The binder covers a largely helical face of its target, an HD/PDEase domain-containing protein from Eubacteriales. This surface mixes aromatic and aliphatic side chains with acidic and polar ones, and loops border the helices.

Target sequence: MSDFIDALKIAEKYYNKDAFYHAVRVTVNVANNNLIPVDKLDDCIVLALMHDLLEDTDFNLEDYNGCFNYRVETCLNLITKNKEDTYEQYLNKIKENYINYPEAYLVKLADVKDHLTQIETLTDELKEKYLKALPCLL

Starting nanobody (VHH) sequence: QVQLQESGGGLVQPGGSLRLSCAASGSTSSIFAMGWYRQAPGKQRELVAAITRSGSIDYADSVKGRFTISRDNAKNTVYLQMNSLKPEDTAVYYCTALSTRTRSFYWGQGTQVTVSS

Predicted starting complex, target first:
């Protein structure tokens, strides 16, 4: 799985320490989710590791041409929030694309689960945000 | 804002060929990926072929070996060469583009492909 190794090297290079651990926890949640179809699992794992790169870092996909397949690159764009969207609008876009791009949905669900279980960093504002996210996704 | 114009659909006999074209205009520098989806009556819209700016390509299993997607770097245009056409390829074919600026898909109006004797 060269895509996973490339994603891990990129994650280590671009994320700060807390973001890297978050990405790894989301990846583990995805890897342990028995409901993810076997044929989607590898792409979901790679996407989970990368899911905050476009949003939170200066990572640019075009600097890594040829490293990732179409589905990973497309889903990375879908899971990245546009600044002009509300959080609800963003989540609805992911949900609406579920039929053709379930990887973005499955990884986003794992991401929300991680944030809700990290009590040490879960402020009241973040708690409200992620509790509102569950009804949008479910 | 991305606008998409399809062309090249029509009626063709089984075993024949068609070439679809889709030209993008507007904010084309934001386009990350372009592709083709199709929808037959009573069915869900399904991916046929797509290509990213980086050149990554995906095909539906049902069209592999028969259809070829390509892009013209200079014209922001994507092409779908459709060979060995079968009646089950009959559908409305929609061009799509994914924008990195809006993180949204844009869709053309669609072009009808009919494979029939």

Numbering is sequential along each chain, rather than by an antibody scheme. The binder's CDR1 and CDR2 meet the target around L61, E62, Y70 and E73, while CDR3 lies over the target's T74 to N82 stretch and reaches K93, N97 and Y101. All structures and binding effects here are computed predictions, and none has been measured. Each mutant is built on the current lead, initially the starting nanobody, and compared with it. Substitutions are always in the binder.

## Mutant 1

S56->P + I57->L alters CDR2, where S56 rests against target Y70 and I57 only grazes it. Predicted affinity falls. P56 touches target N69 as well as Y70, and L57 remains peripheral. These contacts do not explain the loss, though proline may constrain the loop.

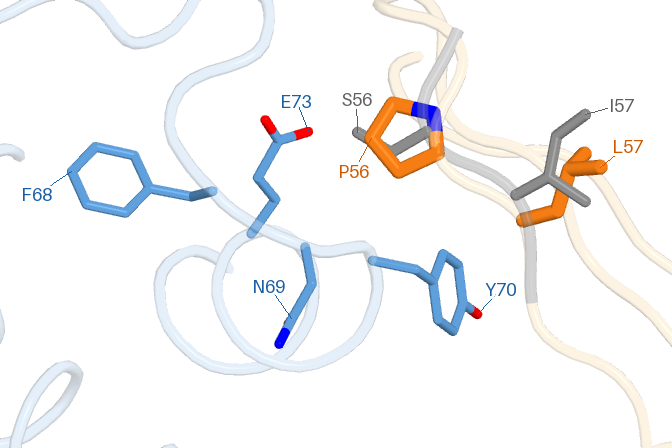
S56->P + I57->L near target N69 and Y70, with old side chains in gray, new ones in orange and target residues in blue. Each close-up shows one of several predicted models, with close polar atoms joined by dashes; the text counts only contacts that most of the models share.

## Mutant 2

In A50->H + S56->D + D58->V + T102->W, the three CDR2 residues all contact target Y70, and D58 also forms a salt bridge with target R71. In CDR3, T102 makes a backbone hydrogen bond to target K93. Predicted binding is greatly reduced. The model cannot place this mutant reliably, so no single substitution can be blamed.

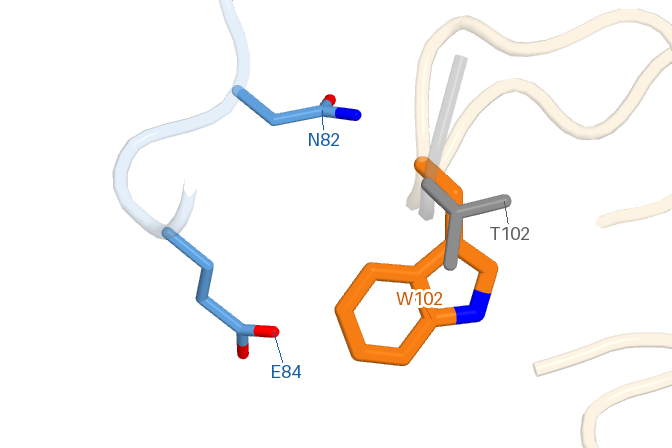
T102->W beside target N82 and E84.

## Mutant 3

D58->N + R103->F replaces the partner of target R71 and a CDR3 arginine that hydrogen-bonds to target N77 and lies against T80 and N82. The pair is predicted to impair binding severely. No dependable complex emerges, but phenylalanine plausibly suits this polar patch poorly, since its ring cannot reproduce arginine's hydrogen bonding.

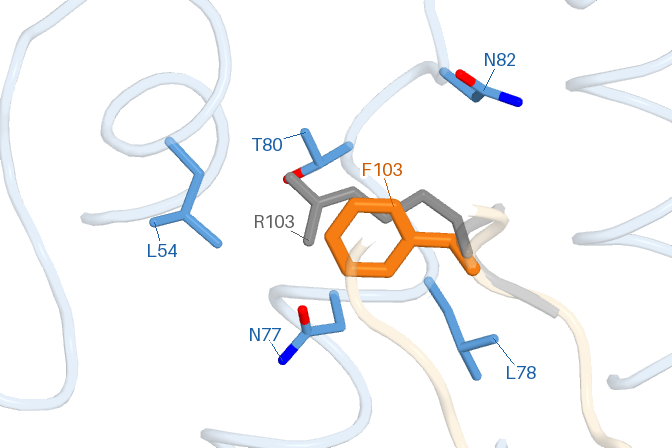
R103->F, overlaid on the earlier design's pose, near target N77, T80 and N82.

## Mutant 4

R53->N + I57->V + D58->S + R103->K changes the salt-bridge partners of target E62 and R71, the peripheral I57, and the arginine at target N77. Predicted affinity decreases sharply, and the binding geometry is uncertain. Lysine keeps the charge but lacks arginine's flat, branched tip, one possible cause among several.

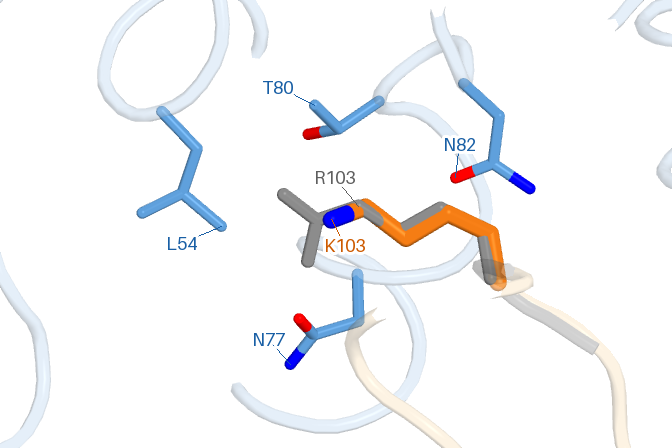
R103->K near target N77, T80 and N82.

## Mutant 5

S56->A + S104->G removes two hydroxyls: S56 sits against target Y70, and S104 in CDR3 hydrogen-bonds to target K93. Predicted binding is reduced. A56 still meets Y70, G104 has no consistent partner, and binder R101 gains a backbone hydrogen bond to target N82. Either missing hydroxyl, or a looser CDR3, could be responsible.

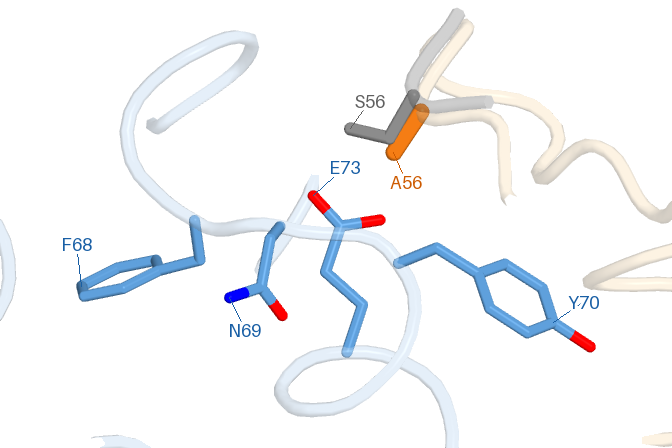
S56->A beside target N69, Y70 and E73.

## Mutant 6

S104->A + F105->Y changes the serine bonded to target K93 and the CDR3 ring nestled among target L78, N97 and Y101. Predicted affinity falls steeply. Without a trustworthy structure the cause is open, although tyrosine's hydroxyl may fit badly in this partly nonpolar site.

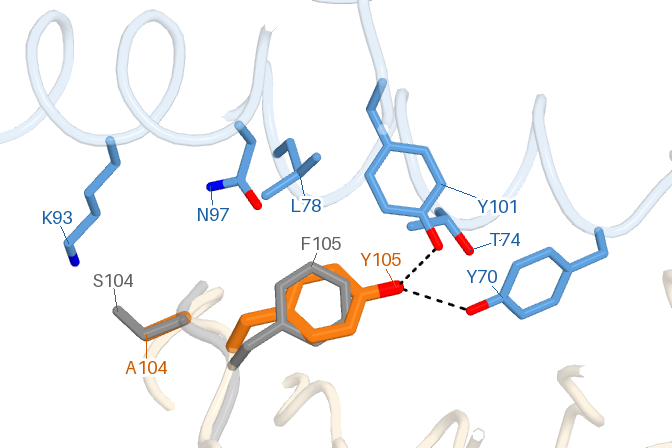
S104->A + F105->Y among target L78, K93, N97 and Y101.

## Mutant 7

F32->R + A33->S acts on CDR1, where F32 lies against target L61 and E73 and A33 just reaches Y70. Predicted affinity rises, making this the current lead. R32 keeps the L61 contact, forms salt bridges with target E62 and E73, and hydrogen-bonds to N65. S33 settles against target Y70, whose backbone now bonds to binder S56. Binder R103 takes over the backbone bond to target K93 as T102 switches to N82. Charge pairing or the closer fit at 33 could supply the gain.

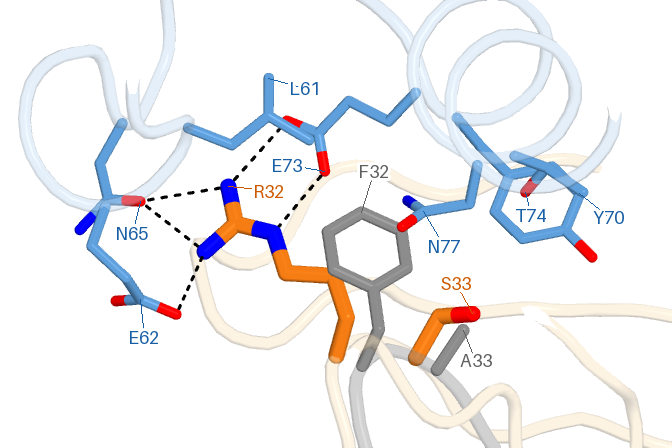
F32->R + A33->S near target L61, E62, N65, Y70 and E73.

## Mutant 8

T102->N + F105->N replaces a residue whose backbone bonds to target N82 and the ring now touching target T74, L78 and Y101. Predicted binding is drastically reduced. The placement is unreliable, but small, polar asparagine would probably fill the ring's site poorly.

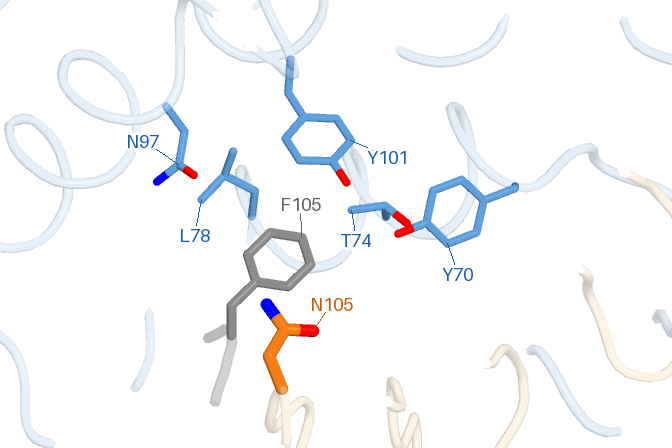
F105->N near target T74, L78 and Y101.

## Mutant 9

D58->Y + R103->Q changes the aspartate at target Y70 and R71 and the arginine spanning target L54, N77, T80, N82 and K93. Predicted affinity decreases. Y58 touches the same residues without the salt bridge, and framework L47 meets target Y101. Q103 touches only N77 and T80 and loses the hydrogen bonds, suggesting that glutamine is too short here.

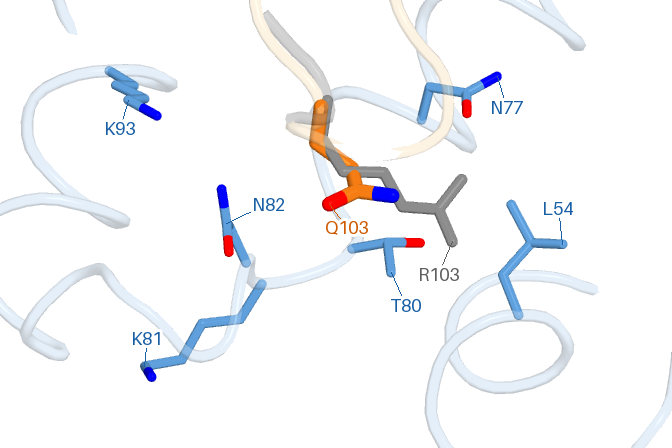
R103->Q near target L54, N77, T80, N82 and K93.

## Mutant 10

D58->I + S104->W replaces the partner of target R71 and a serine that now only brushes target K93. Predicted affinity falls. I58 contacts Y70 and R71 without charge pairing, and W104 leans on K93. Binder R32, S33 and Q44 lose their packing against target L61, Y70 and I99, respectively, so the added bulk may shift the whole nanobody.

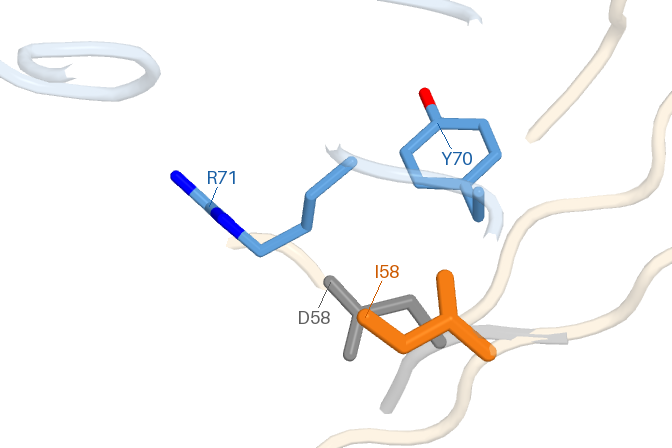
D58->I beside target Y70 and R71.

## Mutant 11

S33->F + R53->H alters the serine against target Y70 and the arginine paired with target E62. This is predicted to impair binding heavily. F33 reaches target Y70, E73 and T74, while H53 finds no lasting partner. Binder R32, L47 and T52 all lose contacts, as though the ring at 33 wedges the surfaces apart.

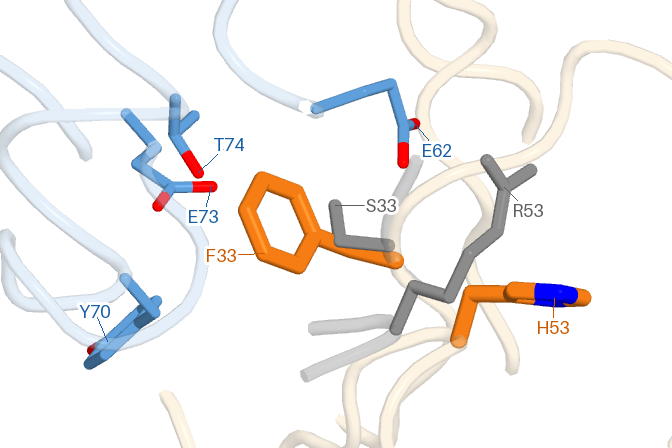
S33->F + R53->H near target E62, Y70, E73 and T74.

## Mutant 12

R53->N + S54->A changes that same partner of target E62 and its CDR2 neighbor, which touches target N65. Predicted binding is improved, and this becomes the current lead. A54 stays against N65, but N53 has no stable contact. Binder R32 also loses its salt bridge to E62, and T102 its bond to target N82. The contacts leave the gain unexplained, yet the E62 salt bridges appear dispensable.

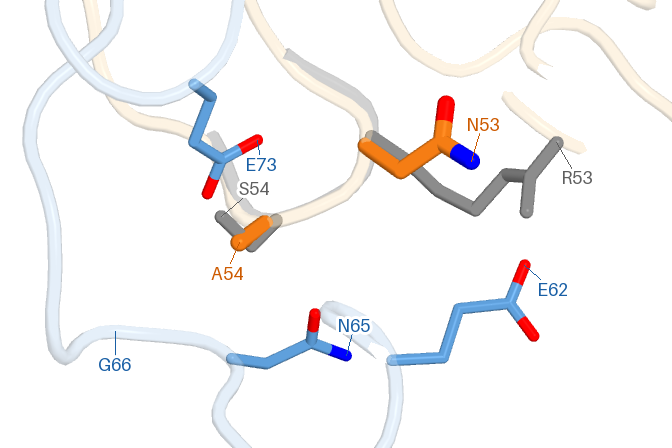
R53->N + S54->A near target E62, N65 and G66.

## Mutant 13

T52->S + T100->S trims a methyl group from CDR2's T52, which presses on target Y70, and from CDR3's T100, which skims target N77. Predicted affinity increases, and both substitutions join the current lead. Each serine touches its partner only lightly, while binder S56 now packs against target Y70 and R103 against L54. Smaller side chains may let the loops seat better.

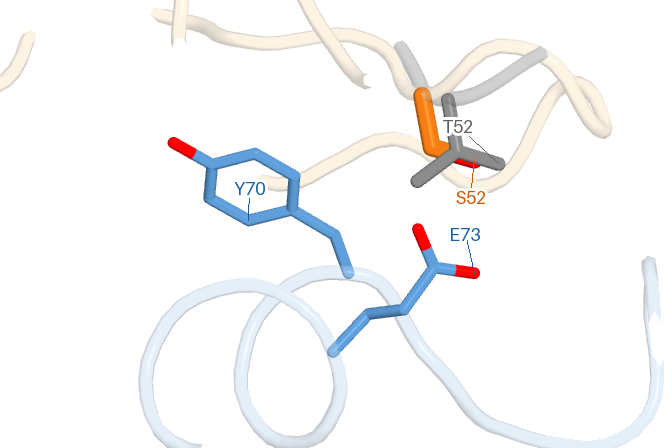
T52->S beside target Y70 and E73.

## Mutant 14

S33->L + L98->Y enlarges the residue against target Y70 and the CDR3 leucine resting on target T74 and N77. Predicted affinity falls a long way. No credible arrangement is found. Crowding is a reasonable guess, consistent with the earlier phenylalanine at 33.

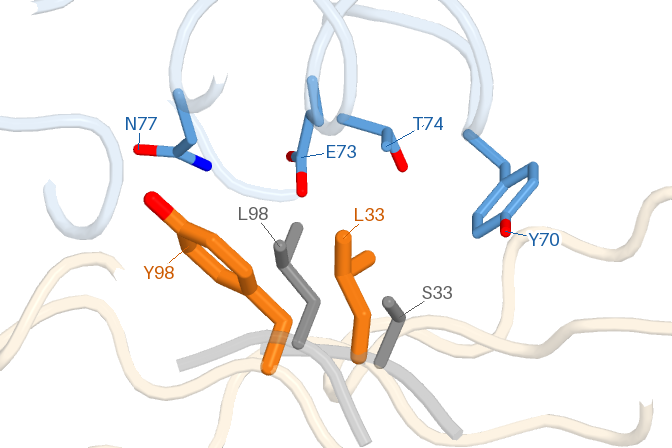
S33->L + L98->Y near target Y70, T74 and N77.

## Mutant 15

R32->K + A50->Y changes the arginine bonded to target N65 and E73 and the alanine against target Y70. Predicted binding is strongly reduced. K32 loses those bonds and merely grazes target E62 and N77. Y50 contacts Y70, but binder S33 no longer does, and framework R45 and L47 lose backbone bonds to target N100. Despite new contacts, including a salt bridge from binder R101 to target E84, the larger ring may displace the binder.

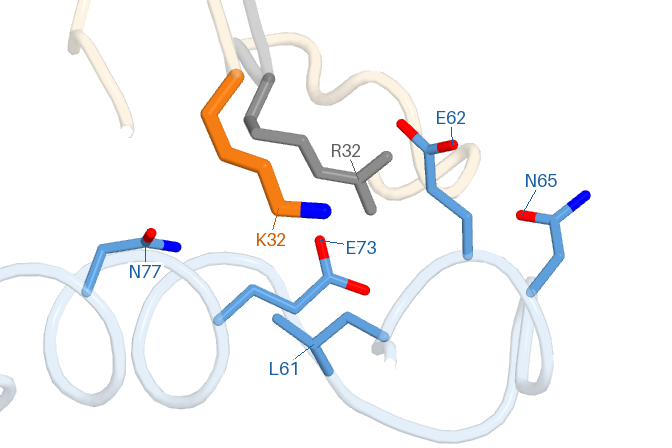
R32->K near target E62, N65, E73 and N77.

## Mutant 16

S56->R + D58->Y replaces a serine that touches target N69 and Y70, bonding to the latter's backbone, and the aspartate paired with target R71. Predicted binding is essentially unchanged, so the current lead stays. R56 bonds to the backbone of target G66 and F68, and Y58 lies against Y70 and R71. The new contacts may offset the lost ones. Since Y58 is tolerated here, R103->Q looks the likelier cause of mutant 9's loss.

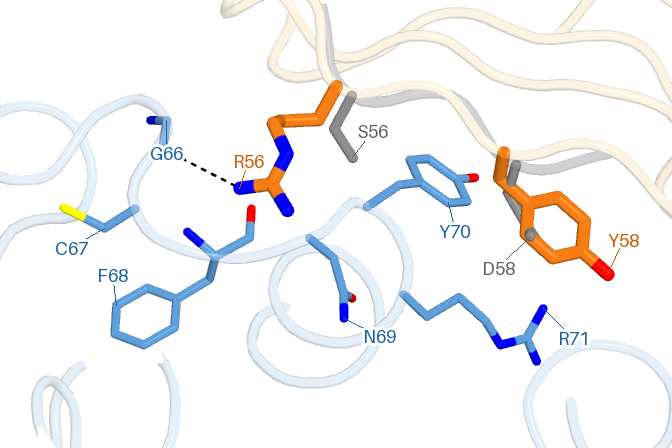
S56->R + D58->Y along target G66, F68, N69, Y70 and R71.

## Mutant 17

R32->F + I51->V + D58->S + S104->G changes the arginine at target N65 and E73, a CDR2 residue barely reaching Y70, the partner of R71, and a serine with no regular contact. Predicted affinity rises, and all four are kept. F32 again covers target L61 and E73, S58 touches Y70, V51 makes no consistent contact, and G104 brushes L78. Binder S52 and N53 gain hydrogen bonds to target E73 and E62, and L47 meets Y70, although S33 loses that contact. Neutral hydrogen bonds and packing may more than repay the lost salt bridges, but no substitution is isolated.

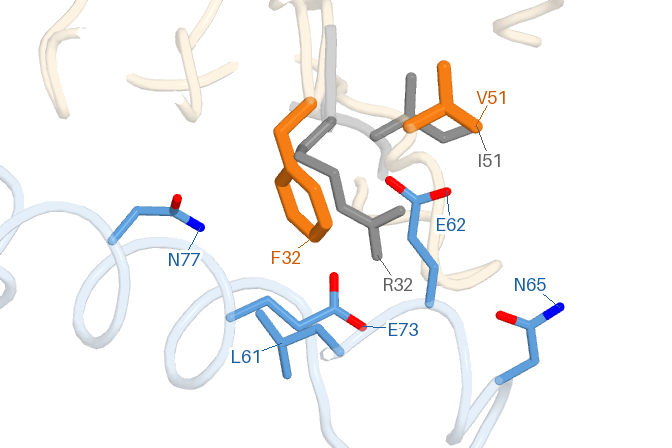
R32->F + I51->V near target L61, E62, N65 and E73.

## The resulting design

Mutant 17 is the best overall, with a confidently modelled interface and predicted affinity far above the start. It carries A33->S + I51->V + T52->S + R53->N + S54->A + D58->S + T100->S + S104->G.

Final sequence: QVQLQESGGGLVQPGGSLRLSCAASGSTSSIFSMGWYRQAPGKQRELVAAVSNAGSISYADSVKGRFTISRDNAKNTVYLQMNSLKPEDTAVYYCTALSSRTRGFYWGQGTQVTVSS

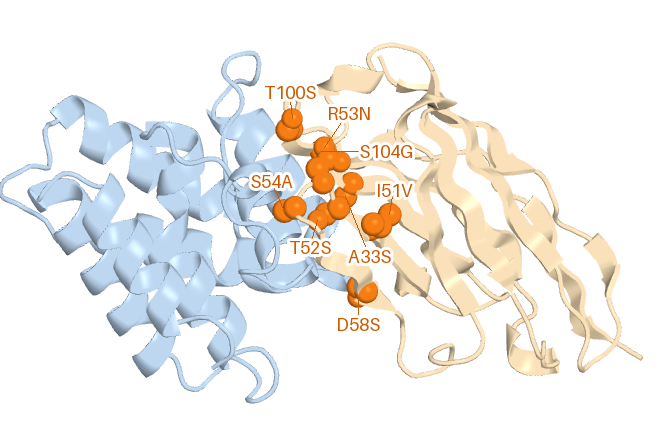
The final complex, with the target in pale blue, the binder in pale orange and side chains that differ from the start as orange spheres.

## What the target wants

The predictions favor small residues at binder positions 33, 50 and 52 around target Y70, with serines at 56 and 58 also fitting well. The target's acidic E62 and E73 can be served by neutral hydrogen-bond donors, here binder N53, S52 and S56, and the salt bridge to target R71 is optional. Binder position 32 accepts phenylalanine or arginine over target L61 and E73.

In CDR3, the predictions favor keeping L98 on target T74 and N77, R103 across the polar N77, T80 and N82 patch, and F105 among T74, L78, N97 and Y101. Framework Y37 adds packing and a hydrogen bond at target Y101.

Avoid bulk at binder positions 33, 50, 98 and 104, and replacements for R103 or F105, even conservative ones. Every such mutant lowers predicted affinity, though each also carries other substitutions, so these cautions remain inferences.